The starting design is a 65-residue minibinder, and its target is peptide deformylase from Bacillales, the enzyme that removes the formyl group from newly made proteins.

Target sequence: MCVIYLVDEHGIEHEYFFINPKIIRESVHKIYLPQGEGCLSVDRPIYGIVPRNERITVKYKNLYGEEKILKLKGHASIVAQHEIDHLNGVMFFEHIDKVSPLSPPNNATSIY

Starting binder: LRLTVMGTFERVGDRYRLVRITWLLDRPDARLIQYEPPGGVYVSSRRAAARFVRRVARRIRRAAQ

The binder's first strand pairs, backbone to backbone, with the target strand running from Met1 to Val7. Its sheet lies across the target helix bearing His75, Val79, Glu83 and His86, while its own helix covers target Val3, Tyr5, Val7 and Phe17.

None of these binders has been made or tested, so every structure and binding effect is a prediction. Each variant edits the binder and is compared with the parent sequence, the best design up to that point.

## Aspartate 29 to glutamate

We begin in a binder loop, changing aspartate 29 to glutamate. The aspartate only grazes target Gln35. With this edit, predicted binding comes out about equal to the parent's. Glutamate grazes the same residue, so the extra length seems to offer nothing, and we keep aspartate.

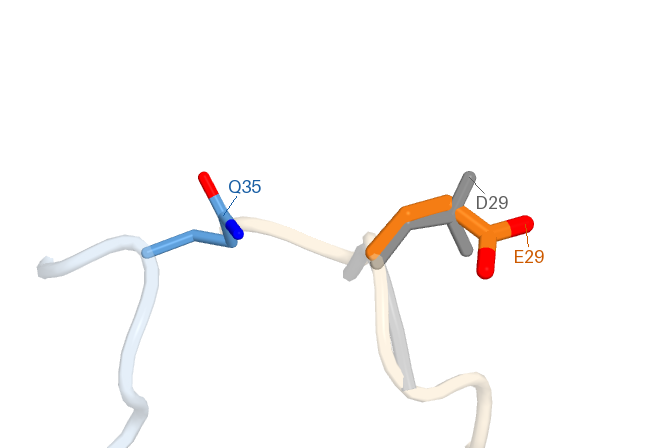
Aspartate 29 to glutamate beside Gln35, with the old side chain gray, the new one orange and target residues blue. The close-ups each come from a single predicted structure, whose polar contacts are dashed; the text follows the consensus of the predictions, so the two can differ.

## Phenylalanine 9 to leucine

Binder Phe9 rests against target Met1 and shares a backbone hydrogen bond with it. Phenylalanine 9 to leucine: no change in predicted binding. Leucine preserves both interactions, suggesting that the aromatic ring is dispensable. The parent stands.

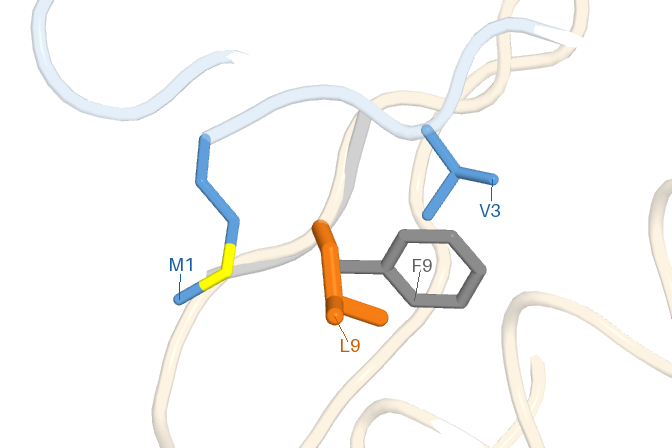
Phenylalanine 9 to leucine, with target Met1 and Val3.

## Threonine 4 to tyrosine

On the same strand, we change threonine 4 to tyrosine. The threonine nestles against Ala76 and Val79 of the target helix. In this variant, modelled recognition of the target is poorer. The ring reaches target Leu6 and His75 but leaves Val79, and binder Gln34 loses its hydrogen bond to target Glu83. Tyrosine is probably too bulky here, and threonine stays.

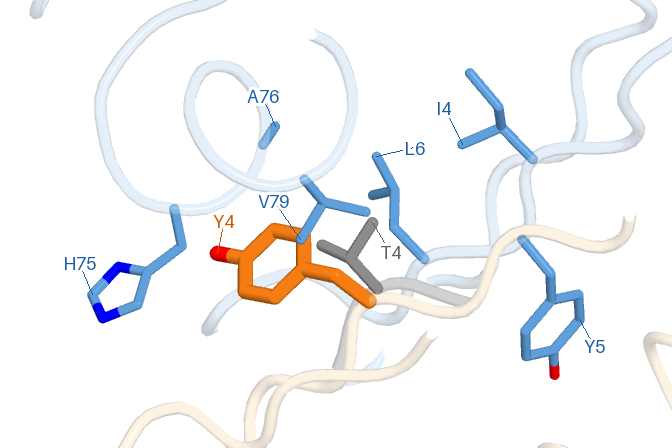
Threonine 4 to tyrosine, with target Leu6, His75, Ala76 and Val79.

## Arginine 61 to methionine

In the binder's helix, Arg61 leans on target Val7 and forms a salt bridge with target Glu13. The arginine 61 to methionine variant gains predicted affinity. Methionine keeps the Val7 contact and gives up the bridge. Perhaps a nonpolar chain covering valine is worth more than an ion pair that competes with water. This becomes the parent sequence.

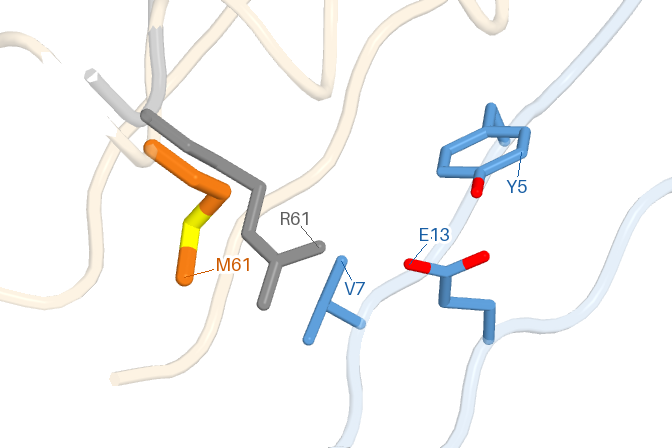
Arginine 61 to methionine, with target Tyr5, Val7 and Glu13.

## Arginine 20 to tyrosine

On the second strand, binder Arg20 makes a salt bridge to target Glu83 and lies against target His86. With arginine 20 to tyrosine, computed binding comes out weaker. The tyrosine hardly reaches either residue, so it likely gives up the charge pairing with little in return. We keep arginine.

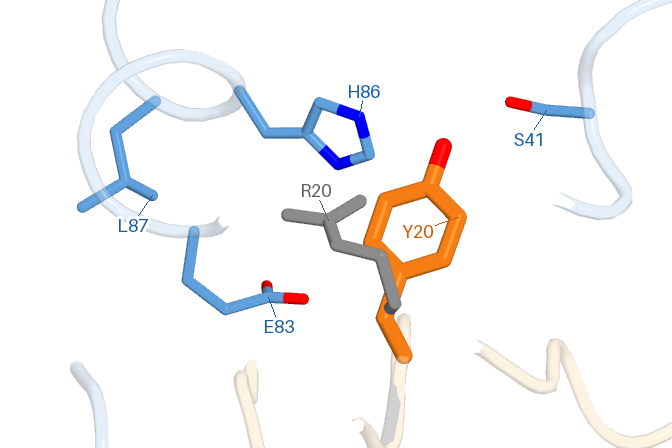
Arginine 20 to tyrosine, with target Glu83 and His86.

## Leucine 3 to tryptophan

Binder Leu3, on the first strand, meets target Val7 through both side chain and backbone. Leucine 3 to tryptophan: a far worse binder, by prediction. Yet the backbone bond survives, and the ring adds target Tyr5 and Leu6. These contacts don't explain the drop, though crowding by so large a ring is possible. Leucine stays.

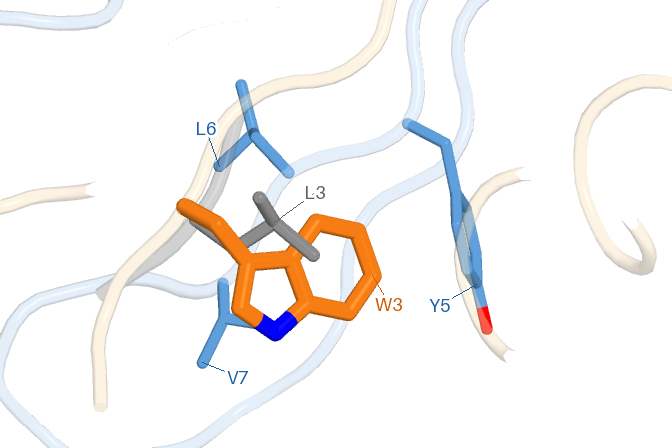
Leucine 3 to tryptophan, with target Tyr5, Leu6 and Val7.

## Alanine 30 to proline

Back in the loop, we change alanine 30 to proline. The alanine just brushes target Gln35 and Tyr112. Here, predicted recognition of the target is better. Proline settles against target Leu33 and Tyr112, although binder Arg27 loses its backbone hydrogen bond to Tyr112. The ring plausibly adds nonpolar contact while stiffening the loop. Pro30 joins Met61 in the parent sequence.

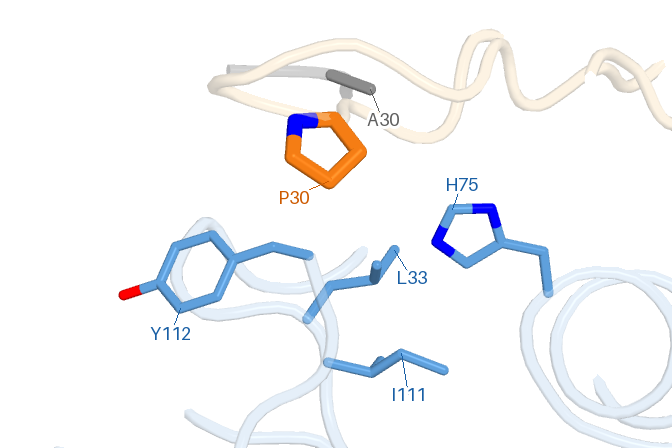
Alanine 30 to proline, with target Leu33, His75 and Tyr112.

## Alanine 50 to methionine

Ala50, in the binder's helix, sits against target Phe17. The alanine 50 to methionine variant keeps its computed affinity. Methionine also spreads over target Val3, Glu15, Tyr16 and Leu63, so there is evidently room, but touching more residues need not pay. The parent keeps alanine.

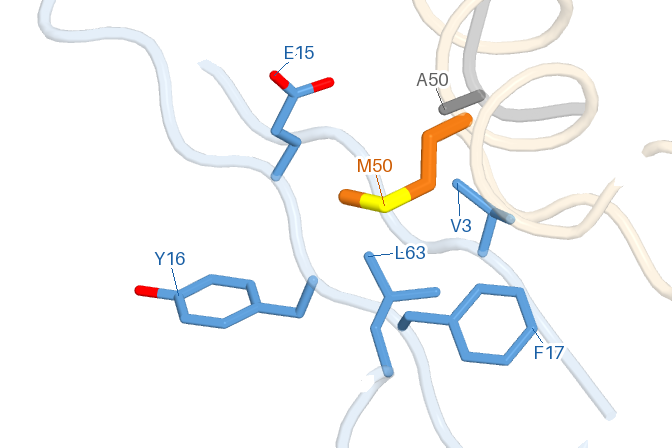
Alanine 50 to methionine, with target Val3, Glu15, Phe17 and Leu63.

## Methionine 61 to glutamate

Now we change methionine 61 to glutamate, where the methionine covers target Val7. With this edit, modelled binding comes out weaker than the parent's. Glutamate still touches Val7 but brings a negative charge close to target Glu13. Repulsion and a more polar covering for the valine are the likely costs. Methionine remains.

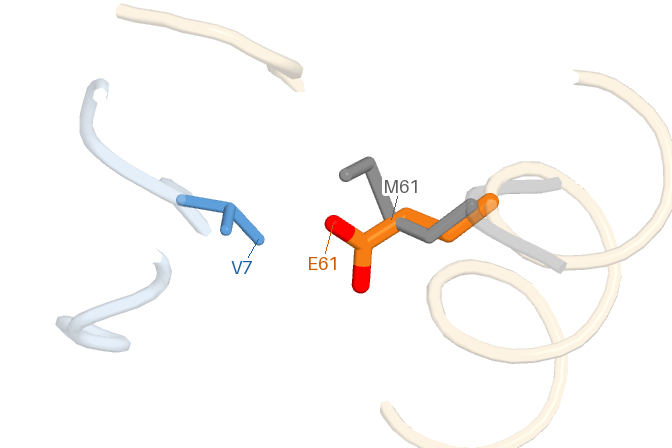
Methionine 61 to glutamate, with target Val7.

## Leucine 24 to asparagine

On the second strand, binder Leu24 fits among target Leu33, His75 and Val79. Leucine 24 to asparagine: a worse binder in the prediction. Of those neighbours, asparagine retains only His75. A polar amide seems a poor match for this greasy patch, and we keep leucine.

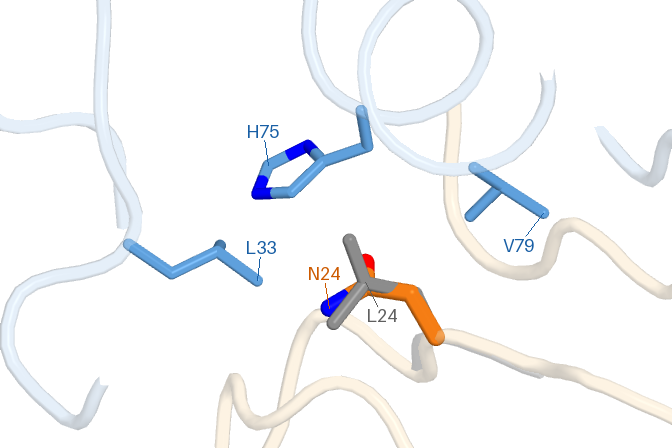
Leucine 24 to asparagine, with target Leu33, His75 and Val79.

## Glycine 7 to arginine

Within the paired strand, we change glycine 7 to arginine. The glycine makes a backbone hydrogen bond with target Val3. In this variant, predicted recognition is far poorer. No reliable bound arrangement emerges, so we have no new contacts to read. A long, charged side chain may disrupt the pairing or the binder's fold. The edit is dropped.

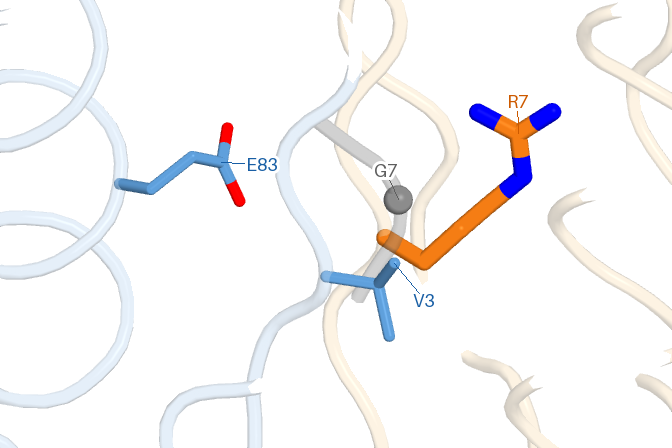
Glycine 7 to arginine, with target Val3 and Glu83.

## Aspartate 26 to asparagine

In the current parent, binder loop residue Asp26 lies against target His75. The aspartate 26 to asparagine variant keeps its predicted affinity. Asparagine only skims the histidine, which suggests that neither the charge nor this contact matters much. The parent is unchanged.

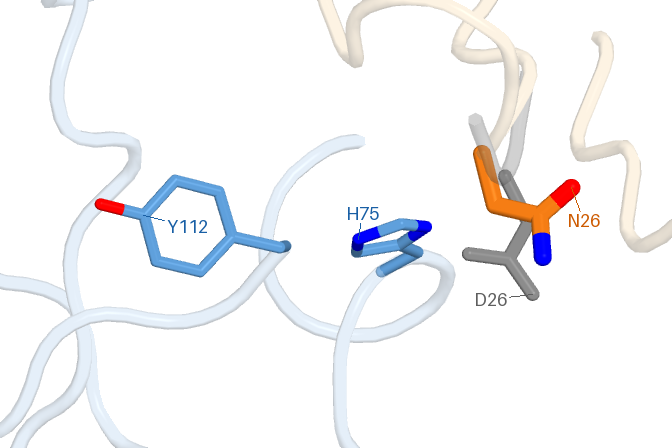
Aspartate 26 to asparagine, with target His75 and Tyr112.

## Phenylalanine 9 to leucine, with Pro30 and Met61

We revisit phenylalanine 9 to leucine in the newer parent, where the phenylalanine still rests on target Met1 and bonds to its backbone. With leucine, computed binding comes out about equal. Both interactions persist again, so either hydrophobic side chain appears to serve. We keep phenylalanine.

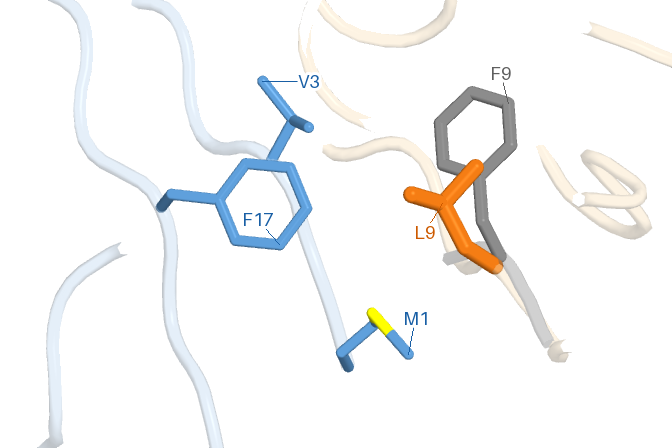
Phenylalanine 9 to leucine, with target Met1, Val3 and Phe17.

## Leucine 1 to proline

At the binder's tip, Leu1 touches target Leu6 and Ala76, and its backbone hydrogen-bonds to target Glu9. Leucine 1 to proline: no change in modelled binding. Only the Ala76 contact remains, so this end of the chain probably contributes little. The parent stands.

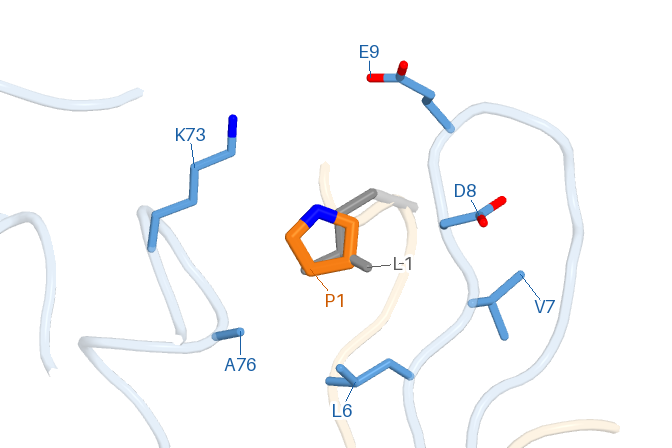
Leucine 1 to proline, with target Leu6, Glu9 and Ala76.

## Arginine 54 to tyrosine

In the binder's helix, Arg54 lies along target Tyr5. In the arginine 54 to tyrosine variant, predicted recognition is poorer. The new ring also touches Tyr5, but binder Arg2 loses its backbone bond to target Val7. That bond also vanishes with Asn26 at no evident cost, so the cause is unclear. Arginine may simply suit a surface near target Glu13 and Glu15, and it stays.

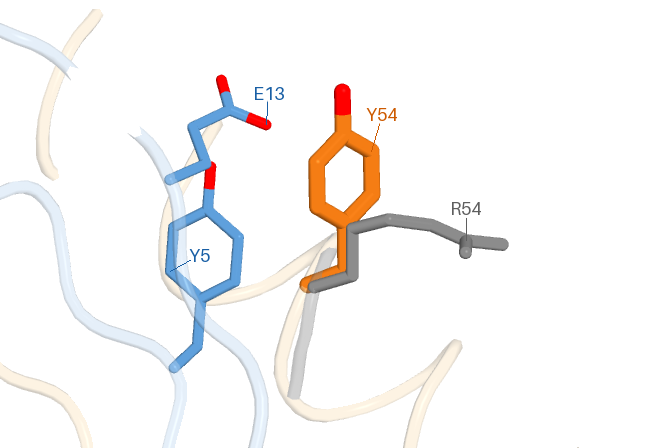
Arginine 54 to tyrosine, with target Tyr5 and Glu13.

## Leucine 24 to arginine

We return to the binder leucine among target Leu33, His75 and Val79. The leucine 24 to arginine variant suffers a large loss of predicted affinity. Arginine keeps His75 and hydrogen-bonds to the backbone of target Tyr112, but, like asparagine, abandons Leu33 and Val79. A new hydrogen bond apparently cannot replace that nonpolar fit. Leucine remains.

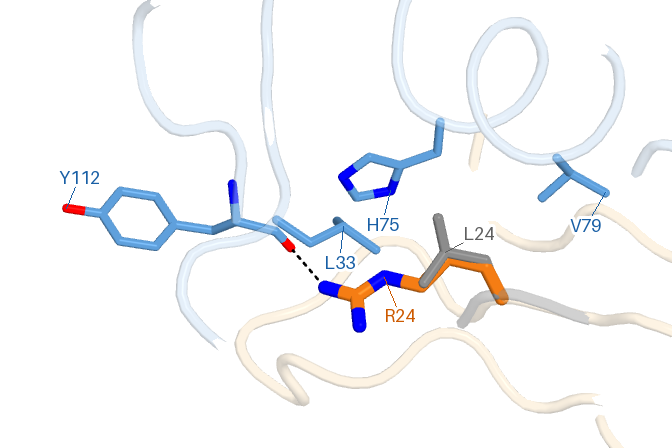
Leucine 24 to arginine, with target Leu33, His75, Val79 and Tyr112.

## Valine 5 to methionine

Binder Val5 pairs with target Tyr5 through a backbone hydrogen bond. With valine 5 to methionine, computed binding comes out level with the parent's. The bond persists and methionine adds no contact of its own, so the backbone seems to do the work. We keep valine.

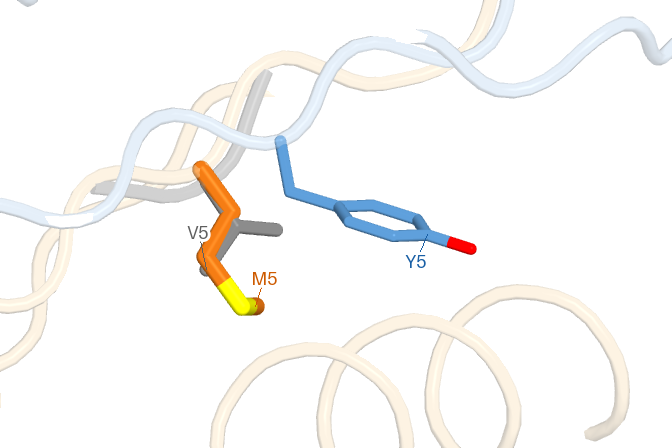
Valine 5 to methionine, with target Tyr5.

## Arginine 46 to lysine

Early in the binder's helix, Arg46 rests against target Met1 and Leu63. Arginine 46 to lysine: no change in predicted binding. Lysine meets the same residues, presumably because both side chains offer a long hydrocarbon stem. The parent is unchanged.

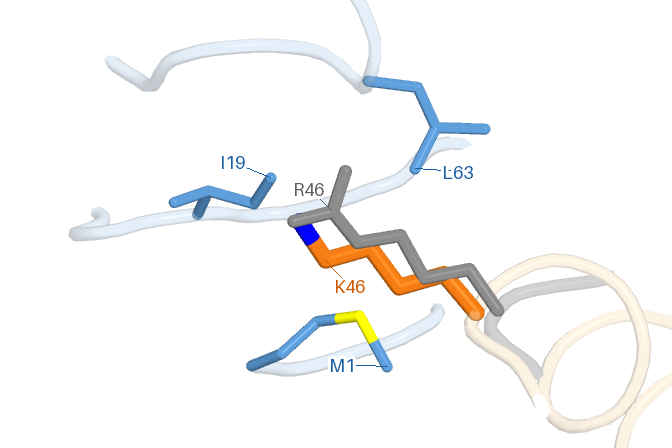
Arginine 46 to lysine, with target Met1, Ile19 and Leu63.

## Glycine 7 to alanine

Now we change glycine 7 to alanine, at the backbone link to target Val3. In this variant, modelled recognition of the target is better. The link holds, while binder Phe9 gains contact with target Val3 and binder Val53 with target Tyr5. A methyl group may steady the strand, where glycine is very flexible, without demanding the room that arginine needs. We carry this edit forward.

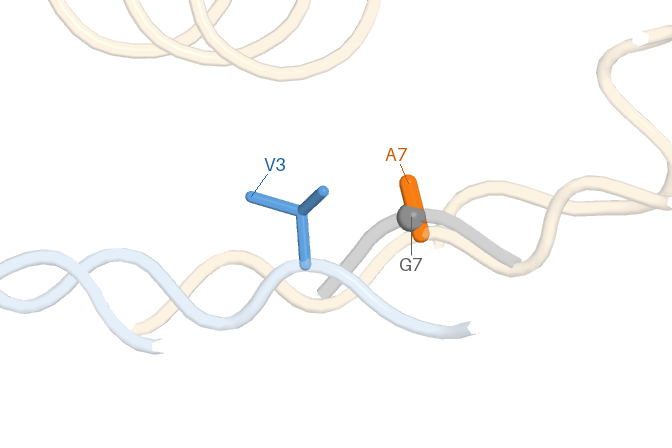
Glycine 7 to alanine, with target Val3.

## What the target wants

The best design combines arginine 61 to methionine, alanine 30 to proline and glycine 7 to alanine. It is predicted to bind far better than the starting design, with a confidently modelled interface.

Final binder: LRLTVMATFERVGDRYRLVRITWLLDRPDPRLIQYEPPGGVYVSSRRAAARFVRRVARRIMRAAQ

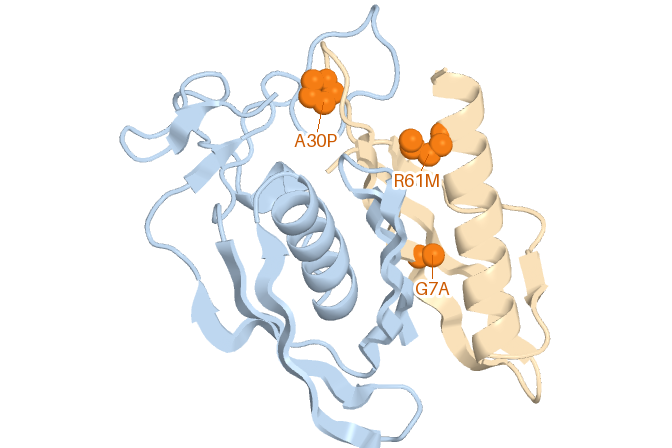
The whole final complex, with the target pale blue, the binder pale orange and side chains that differ from the start as orange spheres.

The predictions favor a binder whose first strand pairs with target Met1 through Val7. Along that strand, they prefer alanine at binder position 7, a compact threonine at 4 and leucine at 3.

They also favor nonpolar side chains on the target's nonpolar patches: binder Leu24 among target Leu33, His75 and Val79, binder Pro30 against target Leu33 and Tyr112, and binder Met61 over target Val7. Arginine is preferred to tyrosine at binder position 20, where it pairs with target Glu83, and at 54, beside target Tyr5. Binder positions 1, 5, 9, 26, 29, 46 and 50 tolerate the substitutions tried, without predicted gain.

What the predictions advise against is large rings at binder positions 3 and 4, a long charged chain at 7, polar or charged residues at 24, and a negative charge at 61, next to target Glu13.